The binder covers a patch near the C-terminus of a bacterial glutaredoxin: an acidic helix, the strand beside it, and the loops at both ends of the chain, which offer hydrophobic side chains. The structures and binding effects described here come from computation, and none has been measured.

The target sequence is: MINNNSAIIVYSTSWCGPCASAKRLLKEKGFSFDEVDIEENGMTREDLYEKTGGRTVPQIVVDGKTIGGYNNLLELESDGMLIV

The starting antibody Fv is: VH: DVQLQESGPSLVKPSQTLSLTCSVTGDSSSDRVRSWIRKFPGNRLEYMGFVFNENFLSYNPSLKSRISITRDTSKNQYYLDLNSVTTEDTATYYCANRNLVYWGQGTLVTVSA VL: DIVLTQSPATLSVTPGNSVSLSCRASQSVRKYLHWYQQKSHESPRLLIKYASTLESGIPSRFSGSGSGTDFTLSINSVETEDFGMYFCQQGIGSILTFGGGTKLEIK

The two are predicted to dock like this:
């Protein structure tokens, strides 16, 4: 389960539609999360892979575990895993 | 139209590993939450755990040292392994997905010497 | 673990009459309480999700109510196909749990 006590990090860039959609879903559900803009932080896609296991944005990490991108977040939501 | 089907042995000896497969059809996403549930004699249901992906999964604490739930995305299959079984593990085993909306038919597994 | 206590254990009813089944949680599950029906030799079938939302394809004689710790499944005018086991399930805890069930049988 993912709930209000979960530590959520969204790795993103500023020109990313799926990133905006992921953040919107989390905000609408009432979750707090940290954002890491990979370009502003000087992260390469290889650095992203080393941190998350993925080379694309968004990467959503919950309590240190990567769930994936926006489509994965939607699947978790539809599967009842987002508890507010 | 989502369909799930459990398969595996119906008889397992004590101390062995119980291994079951859930085959899924009609679901295009490989990253759905996949659950295993069992029903004991006497109609008690127990949620065993789930797998979403290799990084996001959870097991019932009562089974944590013995249970593994894994998946093969290329085959749209999910697996249950339960180690060191005893007669108390005799149950009907179900796979389920989409917040336990879709269930397989169930498969009775008897643990007997 | 969140314990769900269902009562009564068995409920005998004449078809055409209405019944209510109870599910009580050991701590608040808010609205994350679901109801399933299981007939002999069948898999569980979701009836009600999130305490009160009827699942698609379920007859409107089924309804659910409650929040927090006290929940009710109601069946208005029981039909012969309604006999079987009914389980509640909470979806909020770190591990999902089911109630012990209520058997609905013909009087």
């Amino acid at each position: 389960m993912i709930n209000n006590n979960s530590a959520i990090i969204v790795y993103s860039t500023s020109w990313c539609g799926p990133c905006a959609s992921a953040k919107r879903l989390l905000k609408e559900k009432g979750f707090s999360f940290d954002e890491v803009d990979i370009e502003e932080n000087g992260m390469t896609r290889e650095d992203l892979y080393e941190k998350t296991g993925g080379r694309t944005v968004p990467q959503i990490v919950v309590d240190g575990k990567t769930i994936g991108g926006y489509n994965n977040l939607l699947e978790l939501e539809s599967d009842g895993m987002l508890i507010v | 139209d989502v369909q799930l089907q459990e398969s595996g042995p119906s008889l397992v000896k004590p101390s062995q590993t119980l291994s079951l497969t859930c085959s899924v059809t009609g679901d295009s996403s490989s990253d759905r939450v996949r659950s295993w549930i069992r029903k004991f004699p006497g109609n008690r249901l127990e949620y065993m755990g789930f797998v979403f992906n290799e990084n996001f999964l959870s097991y019932n604490p009562s089974l944590k040292s013995r249970i593994s739930i894994t998946r093969d995305t290329s085959k749209n299959q999910y697996y249950l392994d339960l180690n060191s079984v005893t007669t108390e593990d005799t149950a009907t085993y179900y796979c389920a997905n989409r917040n336990l909306v879709y269930w397989g038919q169930g498969t009775l597994v008897t643990v007997s010497a | 673990d969140i314990v769900l206590t269902q009562s009564p254990a068995t409920l005998s009813v004449t078809p055409g009459n209405s019944v209510s089944l109870s599910c009580r949680a050991s701590q608040s599950v808010r609205k994350y309480l679901h109801w399933y029906q299981q007939k002999s030799h069948e898999s569980p079938r979701l009836l009600i999700k999130y305490a009160s939302t009827l699942e698609s394809g379920i007859p409107s004689r089924f309804s659910g109510s409650g929040s927090g710790t006290d929940f009710t499944l109601s069946i208005n005018s029981v039909e012969t196909e309604d006999f079987g086991m009914y389980f509640c399930q909470q979806g909020i805890g770190s591990i999902l749990t089911f109630g012990g069930g209520t058997k609905l049988e013909i009087k």

Numbering runs sequentially along each chain. Binder residues are marked VH or VL, and unmarked residues are the target's. Each mutant is built on the best design so far and compared with it.

What happens when VH Phe50Ser and VH Asn55Asp are made together? VH Phe50 rests against Met81, while VH Asn55 only grazes Lys65 and Thr66. The pair is predicted to impair binding greatly, and no reliable bound structure emerges. Losing the ring that covers Met81 is a plausible cause, though the added charge may also matter.

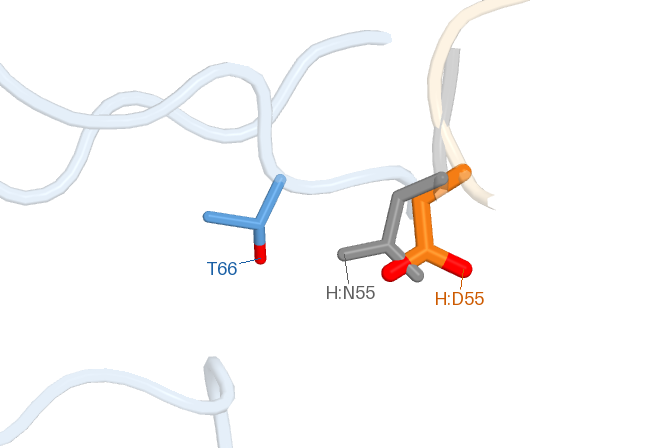
VH Asn55Asp near Thr66, overlaid on the earlier pose, with the old side chain gray, the new one orange and target residues blue. Throughout, dashed lines are the polar contacts of just the one model drawn; the text goes by what most predictions agree on, which may be fewer bonds.

How does the design respond to VH Asn53Asp with VL Ile92Asn? VH Asn53 hydrogen-bonds to the backbone of Ile67, and VL Ile92 lies against Ile83. This mutant is also predicted to impair binding severely, and its placement is uncertain. Aspartate lacks asparagine's hydrogen-bond donor, and asparagine is a polar partner for Ile83, so either substitution could be responsible.

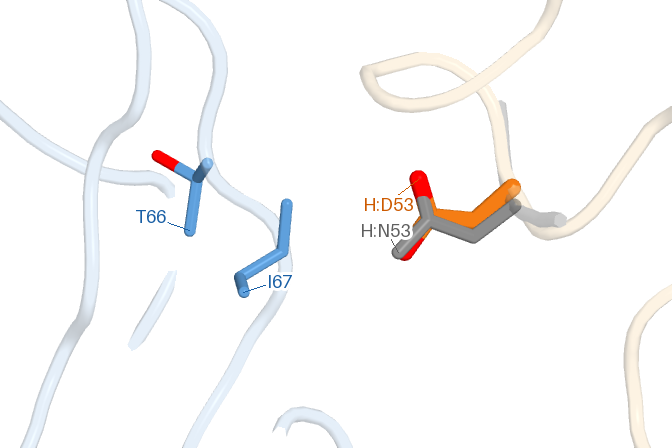
VH Asn53Asp beside Thr66 and Ile67, overlaid on the earlier pose.

What does VL Arg30Gly do? In CDR-L1, the arginine hydrogen-bonds to the backbone of Val84, the target's last residue. The substitution is predicted to impair binding. Glycine makes no lasting contact, and VH Phe52 loses touch with Ile67, suggesting that the arginine helps steady the wider interface.

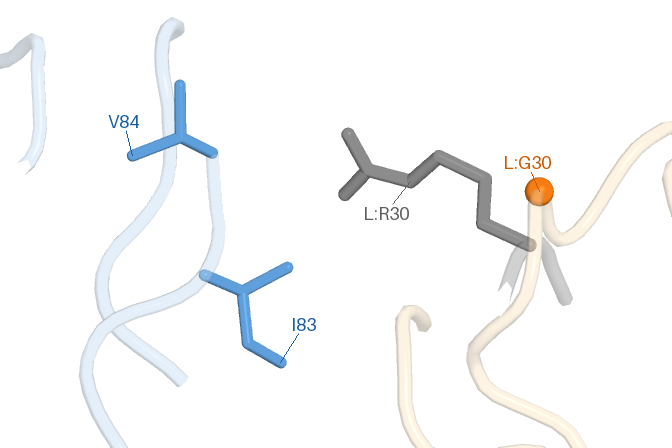
VL Arg30Gly with Ile83 and Val84.

What follows from VH Phe52Ile? This CDR-H2 ring spans strand and helix, touching Ile67, Asn72, Glu75 and Leu76. The exchange is predicted to impair binding heavily, leaving no dependable model of the complex. Isoleucine is hydrophobic too, but is probably too short and branched to cover the same surface.

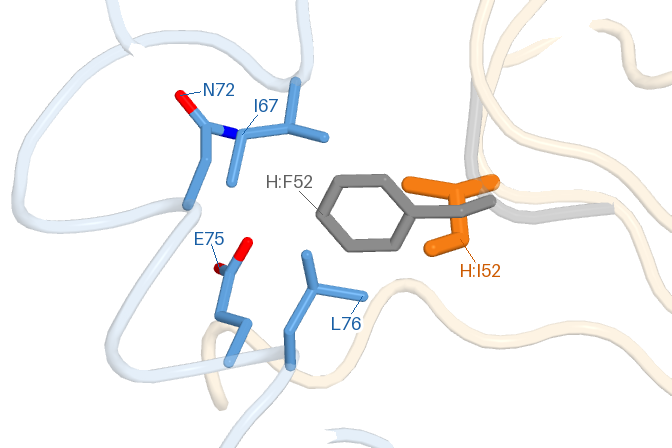
VH Phe52Ile among Ile67, Asn72, Glu75 and Leu76, overlaid on the earlier pose.

What about VH Asp31Tyr together with VL Gly93Thr? VH Asp31 hydrogen-bonds to Asn72 but sits near the like charge of Glu75, and VL Gly93 just brushes Met1. The combination is predicted to impair binding. Both new residues make only glancing contact. VH Arg98 gains Met81 and VH Asn99 bonds to the Ser78 backbone, but VH Asn53 loses its bond to Ile67 and VL Leu96 leaves Met1. The lost contacts may outweigh any relief of repulsion.

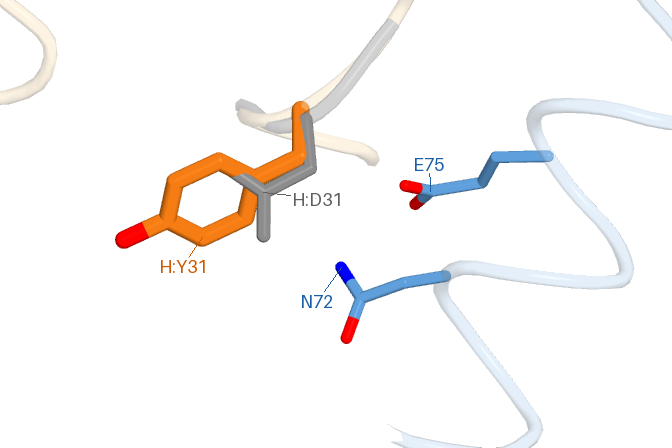
VH Asp31Tyr with Asn72 and Glu75.

How does VL Tyr32Ser fare? The tyrosine, in CDR-L1, leans on Ile83 in the target's tail. Serine is predicted to impair binding sharply, and the complex cannot be modelled with confidence. Such a small, polar side chain probably leaves Ile83 uncovered.

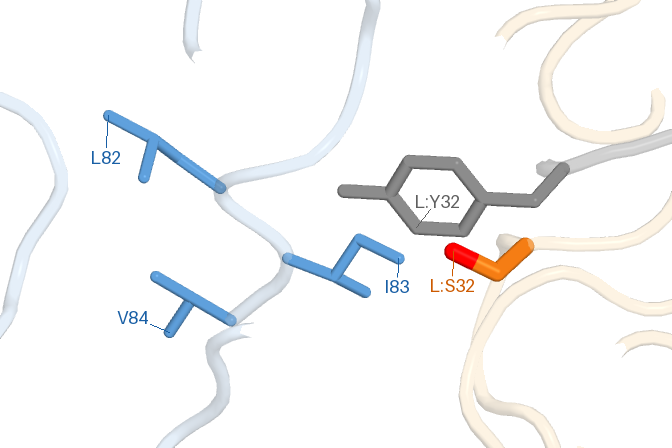
VL Tyr32Ser beside Leu82, Ile83 and Val84.

And if VL Arg30Tyr is paired with VL Tyr32Asn? These are the residues that hold the Val84 backbone and the Ile83 side chain, respectively. Together the substitutions are predicted to impair binding greatly, again without a trustworthy structure. Their effects cannot be separated, but the result fits the idea that the tail needs both the arginine and a ring at VL position 32.

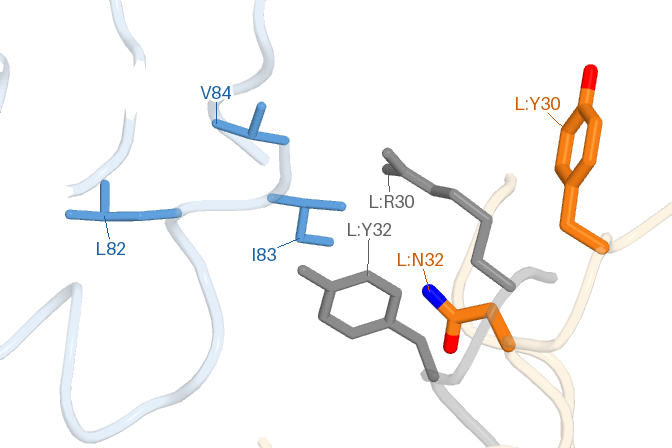
VL Arg30Tyr and VL Tyr32Asn beside Leu82, Ile83 and Val84.

What is the effect of VH Asn99Val? In CDR-H3, the asparagine sits against Asp79. Valine is predicted to impair binding, though less drastically, and its position is unresolved. A nonpolar side chain may be a poor neighbor for the carboxylate, but there are no new contacts to confirm this.

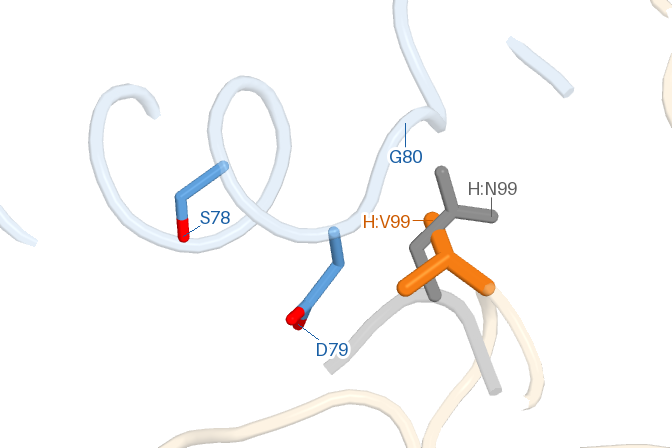
VH Asn99Val near Ser78, Asp79 and Gly80.

Where does VH Arg32Tyr lead? This CDR-H1 arginine lies along Glu75, hydrogen-bonds to Ser78 and forms a salt bridge with Asp79. The substitution is predicted to improve binding, and the mutant becomes the best design so far. Tyrosine lies against Glu75 and Asp79, and the backbone at VH positions 31 and 32 now hydrogen-bonds to Asp79. VH Asp31 loses both its bond to Asn72 and its close approach to Glu75, VH Arg98 gains Met81, and VL Ile92 releases Ile83. The ring seems to reseat the loop, with backbone bonds and reduced repulsion repaying the loss of a salt bridge.

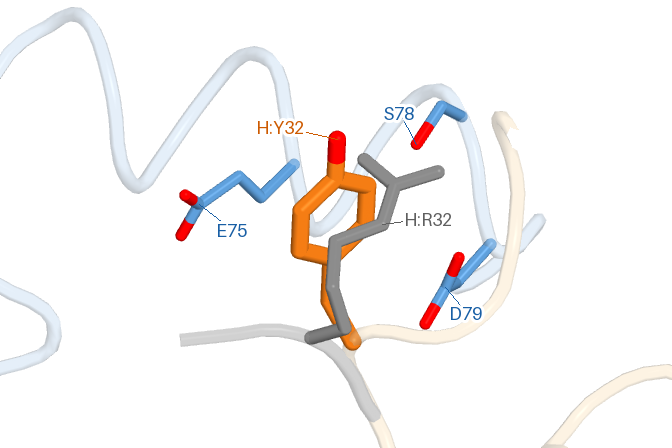
VH Arg32Tyr with Glu75, Ser78 and Asp79.

What comes of VH Tyr32Gln with VL Arg30Gln? The newly installed tyrosine covers Glu75 and Asp79 and bonds to the latter through its backbone, while the arginine holds Val84. This mutant is predicted to impair binding markedly, by a large margin, and yields no credible complex. Glutamine offers neither a flat ring nor a positive charge, and either loss may contribute.

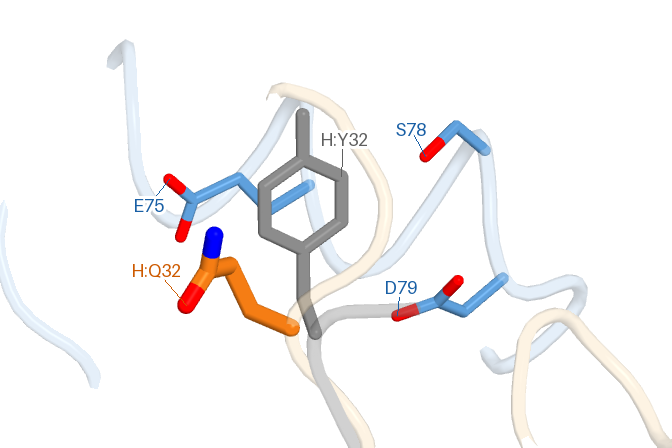
VH Tyr32Gln with Glu75, Ser78 and Asp79.

How do VH Asp31Asn and VH Tyr32Phe compare? Both existing residues use their backbones to bond to Asp79, and the tyrosine also rests on Glu75 and Asp79. Binding is predicted to stay about the same, so neither substitution is kept. All these contacts survive, which suggests that the backbone and the ring do the work, with little need for the aspartate's charge or the tyrosine's hydroxyl.

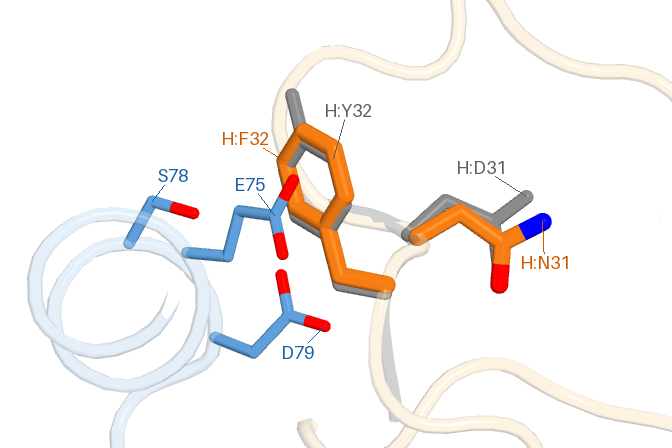
VH Asp31Asn and VH Tyr32Phe with Glu75, Ser78 and Asp79.

What happens with VH Val33Pro and VL Ile95Arg? VH Val33 touches Asp79 and Met81 and makes its own backbone bond to Asp79, whereas VL Ile95 has no consistent target contact. The pair is predicted to impair binding severely, with no reliable placement. Proline has no backbone NH to offer Asp79, a likely explanation, although the arginine could also disturb CDR-L3.

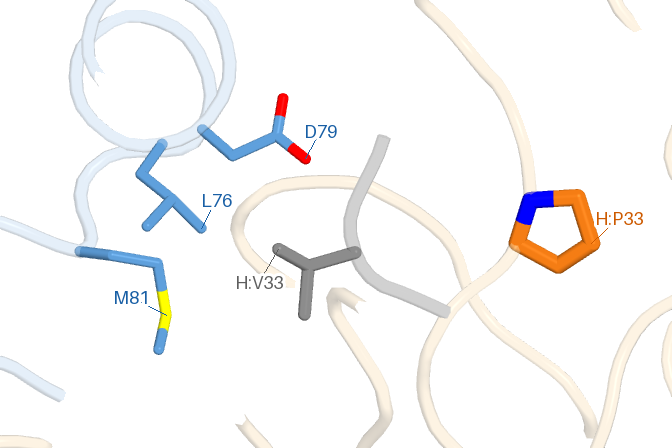
VH Val33Pro beside Leu76, Asp79 and Met81, overlaid on the earlier pose.

What do VH Phe56Tyr and VL Gly93Phe do together? In the best design so far, VH Phe56 nestles among Ile2, Lys65, Ile67, Leu76 and Met81, and VL Gly93 scarcely reaches Met1. They are predicted to improve binding greatly, and both are carried forward. The tyrosine keeps Lys65, Ile67 and Leu76 and adds a hydrogen bond to the Met1 backbone. VL Phe93 still only grazes Met1, but its neighbor VL Ser94 now bonds to that backbone too. Securing the target's N-terminus probably explains the gain, though neither substitution can claim it alone.

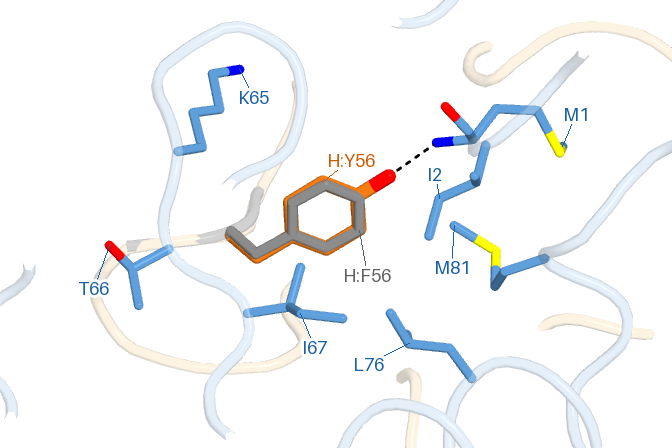
VH Phe56Tyr with Met1, Ile2, Lys65, Thr66, Ile67, Leu76 and Met81.

What, then, of VH Tyr56Val? The tyrosine links the Met1 backbone to Lys65, Ile67 and Leu76. Valine is predicted to impair binding heavily. It reaches only Ile67, and although VH Asn55 gains a bond to the Thr66 backbone, VH Leu57 loses its backbone bond to Lys65. The site appears to need the reach of an aromatic side chain.

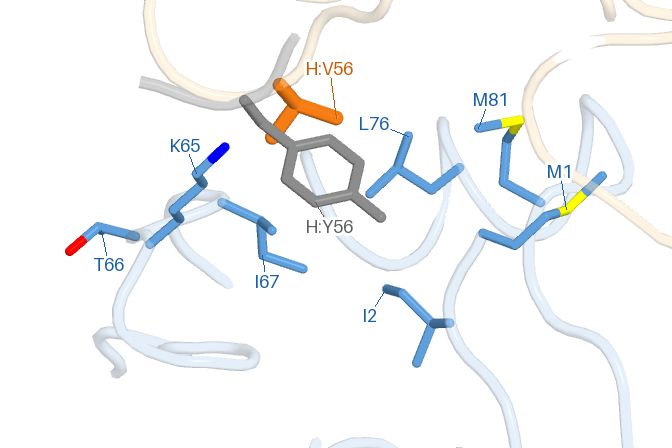
VH Tyr56Val with Met1, Ile2, Lys65, Thr66, Ile67, Leu76 and Met81.

How does VH Phe50Ile turn out? Here the ring against Met81 is the only thing changed. The substitution is predicted to impair binding greatly, and no convincing complex results. As with the earlier serine mutant, the ring's loss is the likely problem, and hydrophobicity alone does not seem to replace it.

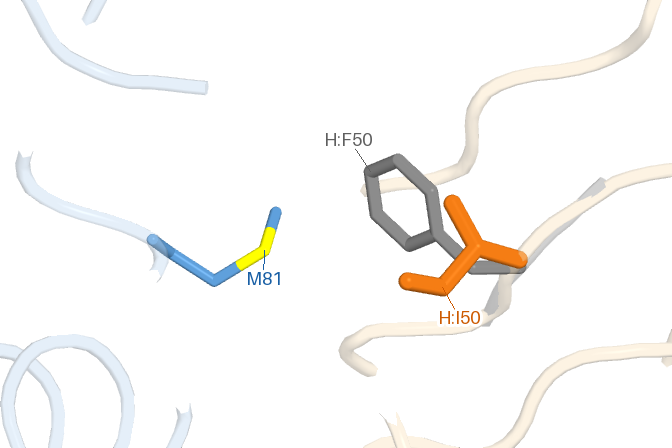
VH Phe50Ile beside Met81, overlaid on the earlier pose.

What does VH Arg98Phe bring? This CDR-H3 arginine lies against Met1 and Met81. Phenylalanine is predicted to impair binding. It touches both methionines, but VH Tyr56 gains contact with Met81 and loses its bond to the Met1 backbone. The rigid ring may rearrange this corner at the expense of that bond.

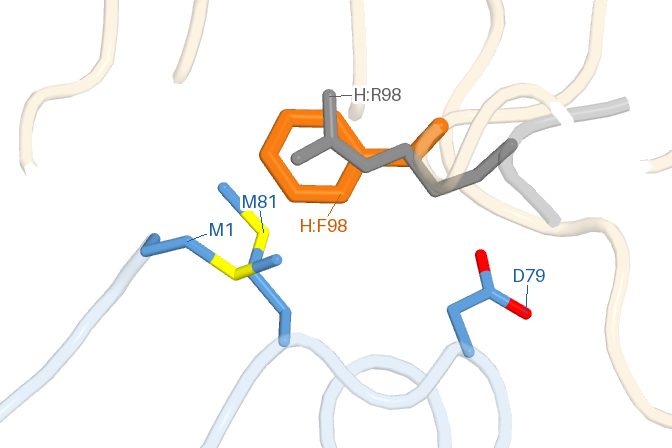
VH Arg98Phe with Met1, Asp79 and Met81.

The best design overall carries VH Arg32Tyr, VH Phe56Tyr and VL Gly93Phe. It is predicted to bind far better than the starting antibody, and its interface is modelled with confidence.

Its sequence is: VH: DVQLQESGPSLVKPSQTLSLTCSVTGDSSSDYVRSWIRKFPGNRLEYMGFVFNENYLSYNPSLKSRISITRDTSKNQYYLDLNSVTTEDTATYYCANRNLVYWGQGTLVTVSA VL: DIVLTQSPATLSVTPGNSVSLSCRASQSVRKYLHWYQQKSHESPRLLIKYASTLESGIPSRFSGSGSGTDFTLSINSVETEDFGMYFCQQGIFSILTFGGGTKLEIK

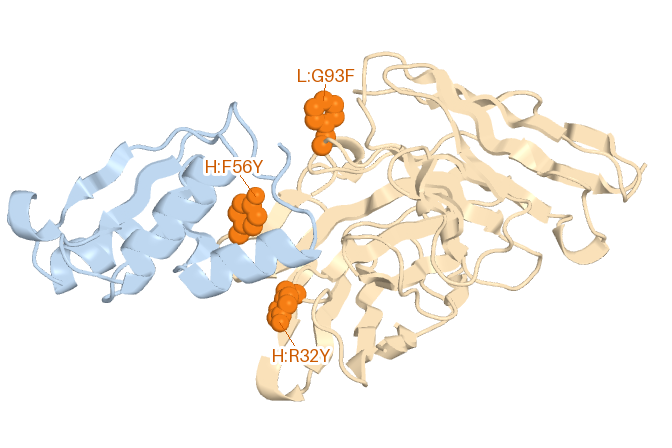
The final complex, with the target pale blue, the binder pale orange and side chains that differ from the start as orange spheres.

For this target, the predictions favor aromatic rings over the hydrophobic patch: phenylalanine at VH 50 for Met81, phenylalanine at VH 52 for Ile67 and Leu76, tyrosine at VH 56, and tyrosine at VL 32 for Ile83. On the acidic helix, they favor a ring at VH 32 over the original arginine, with the backbone of VH 31 to 33 free to bond to Asp79. They also favor hydrogen bonds to exposed target backbone: VH Tyr56 and VL Ser94 at Met1, VH Asn53 at Ile67, and VL Arg30 at Val84. VL Phe93 is worth keeping alongside VH Tyr56, as are VH Arg98 and VH Asn99. The predictions weigh against trading the rings for small or branched side chains, removing VL Arg30, or putting a ring at VH 98, and, less certainly because they were tried only in pairs, against proline at VH 33 and aspartate at VH 53.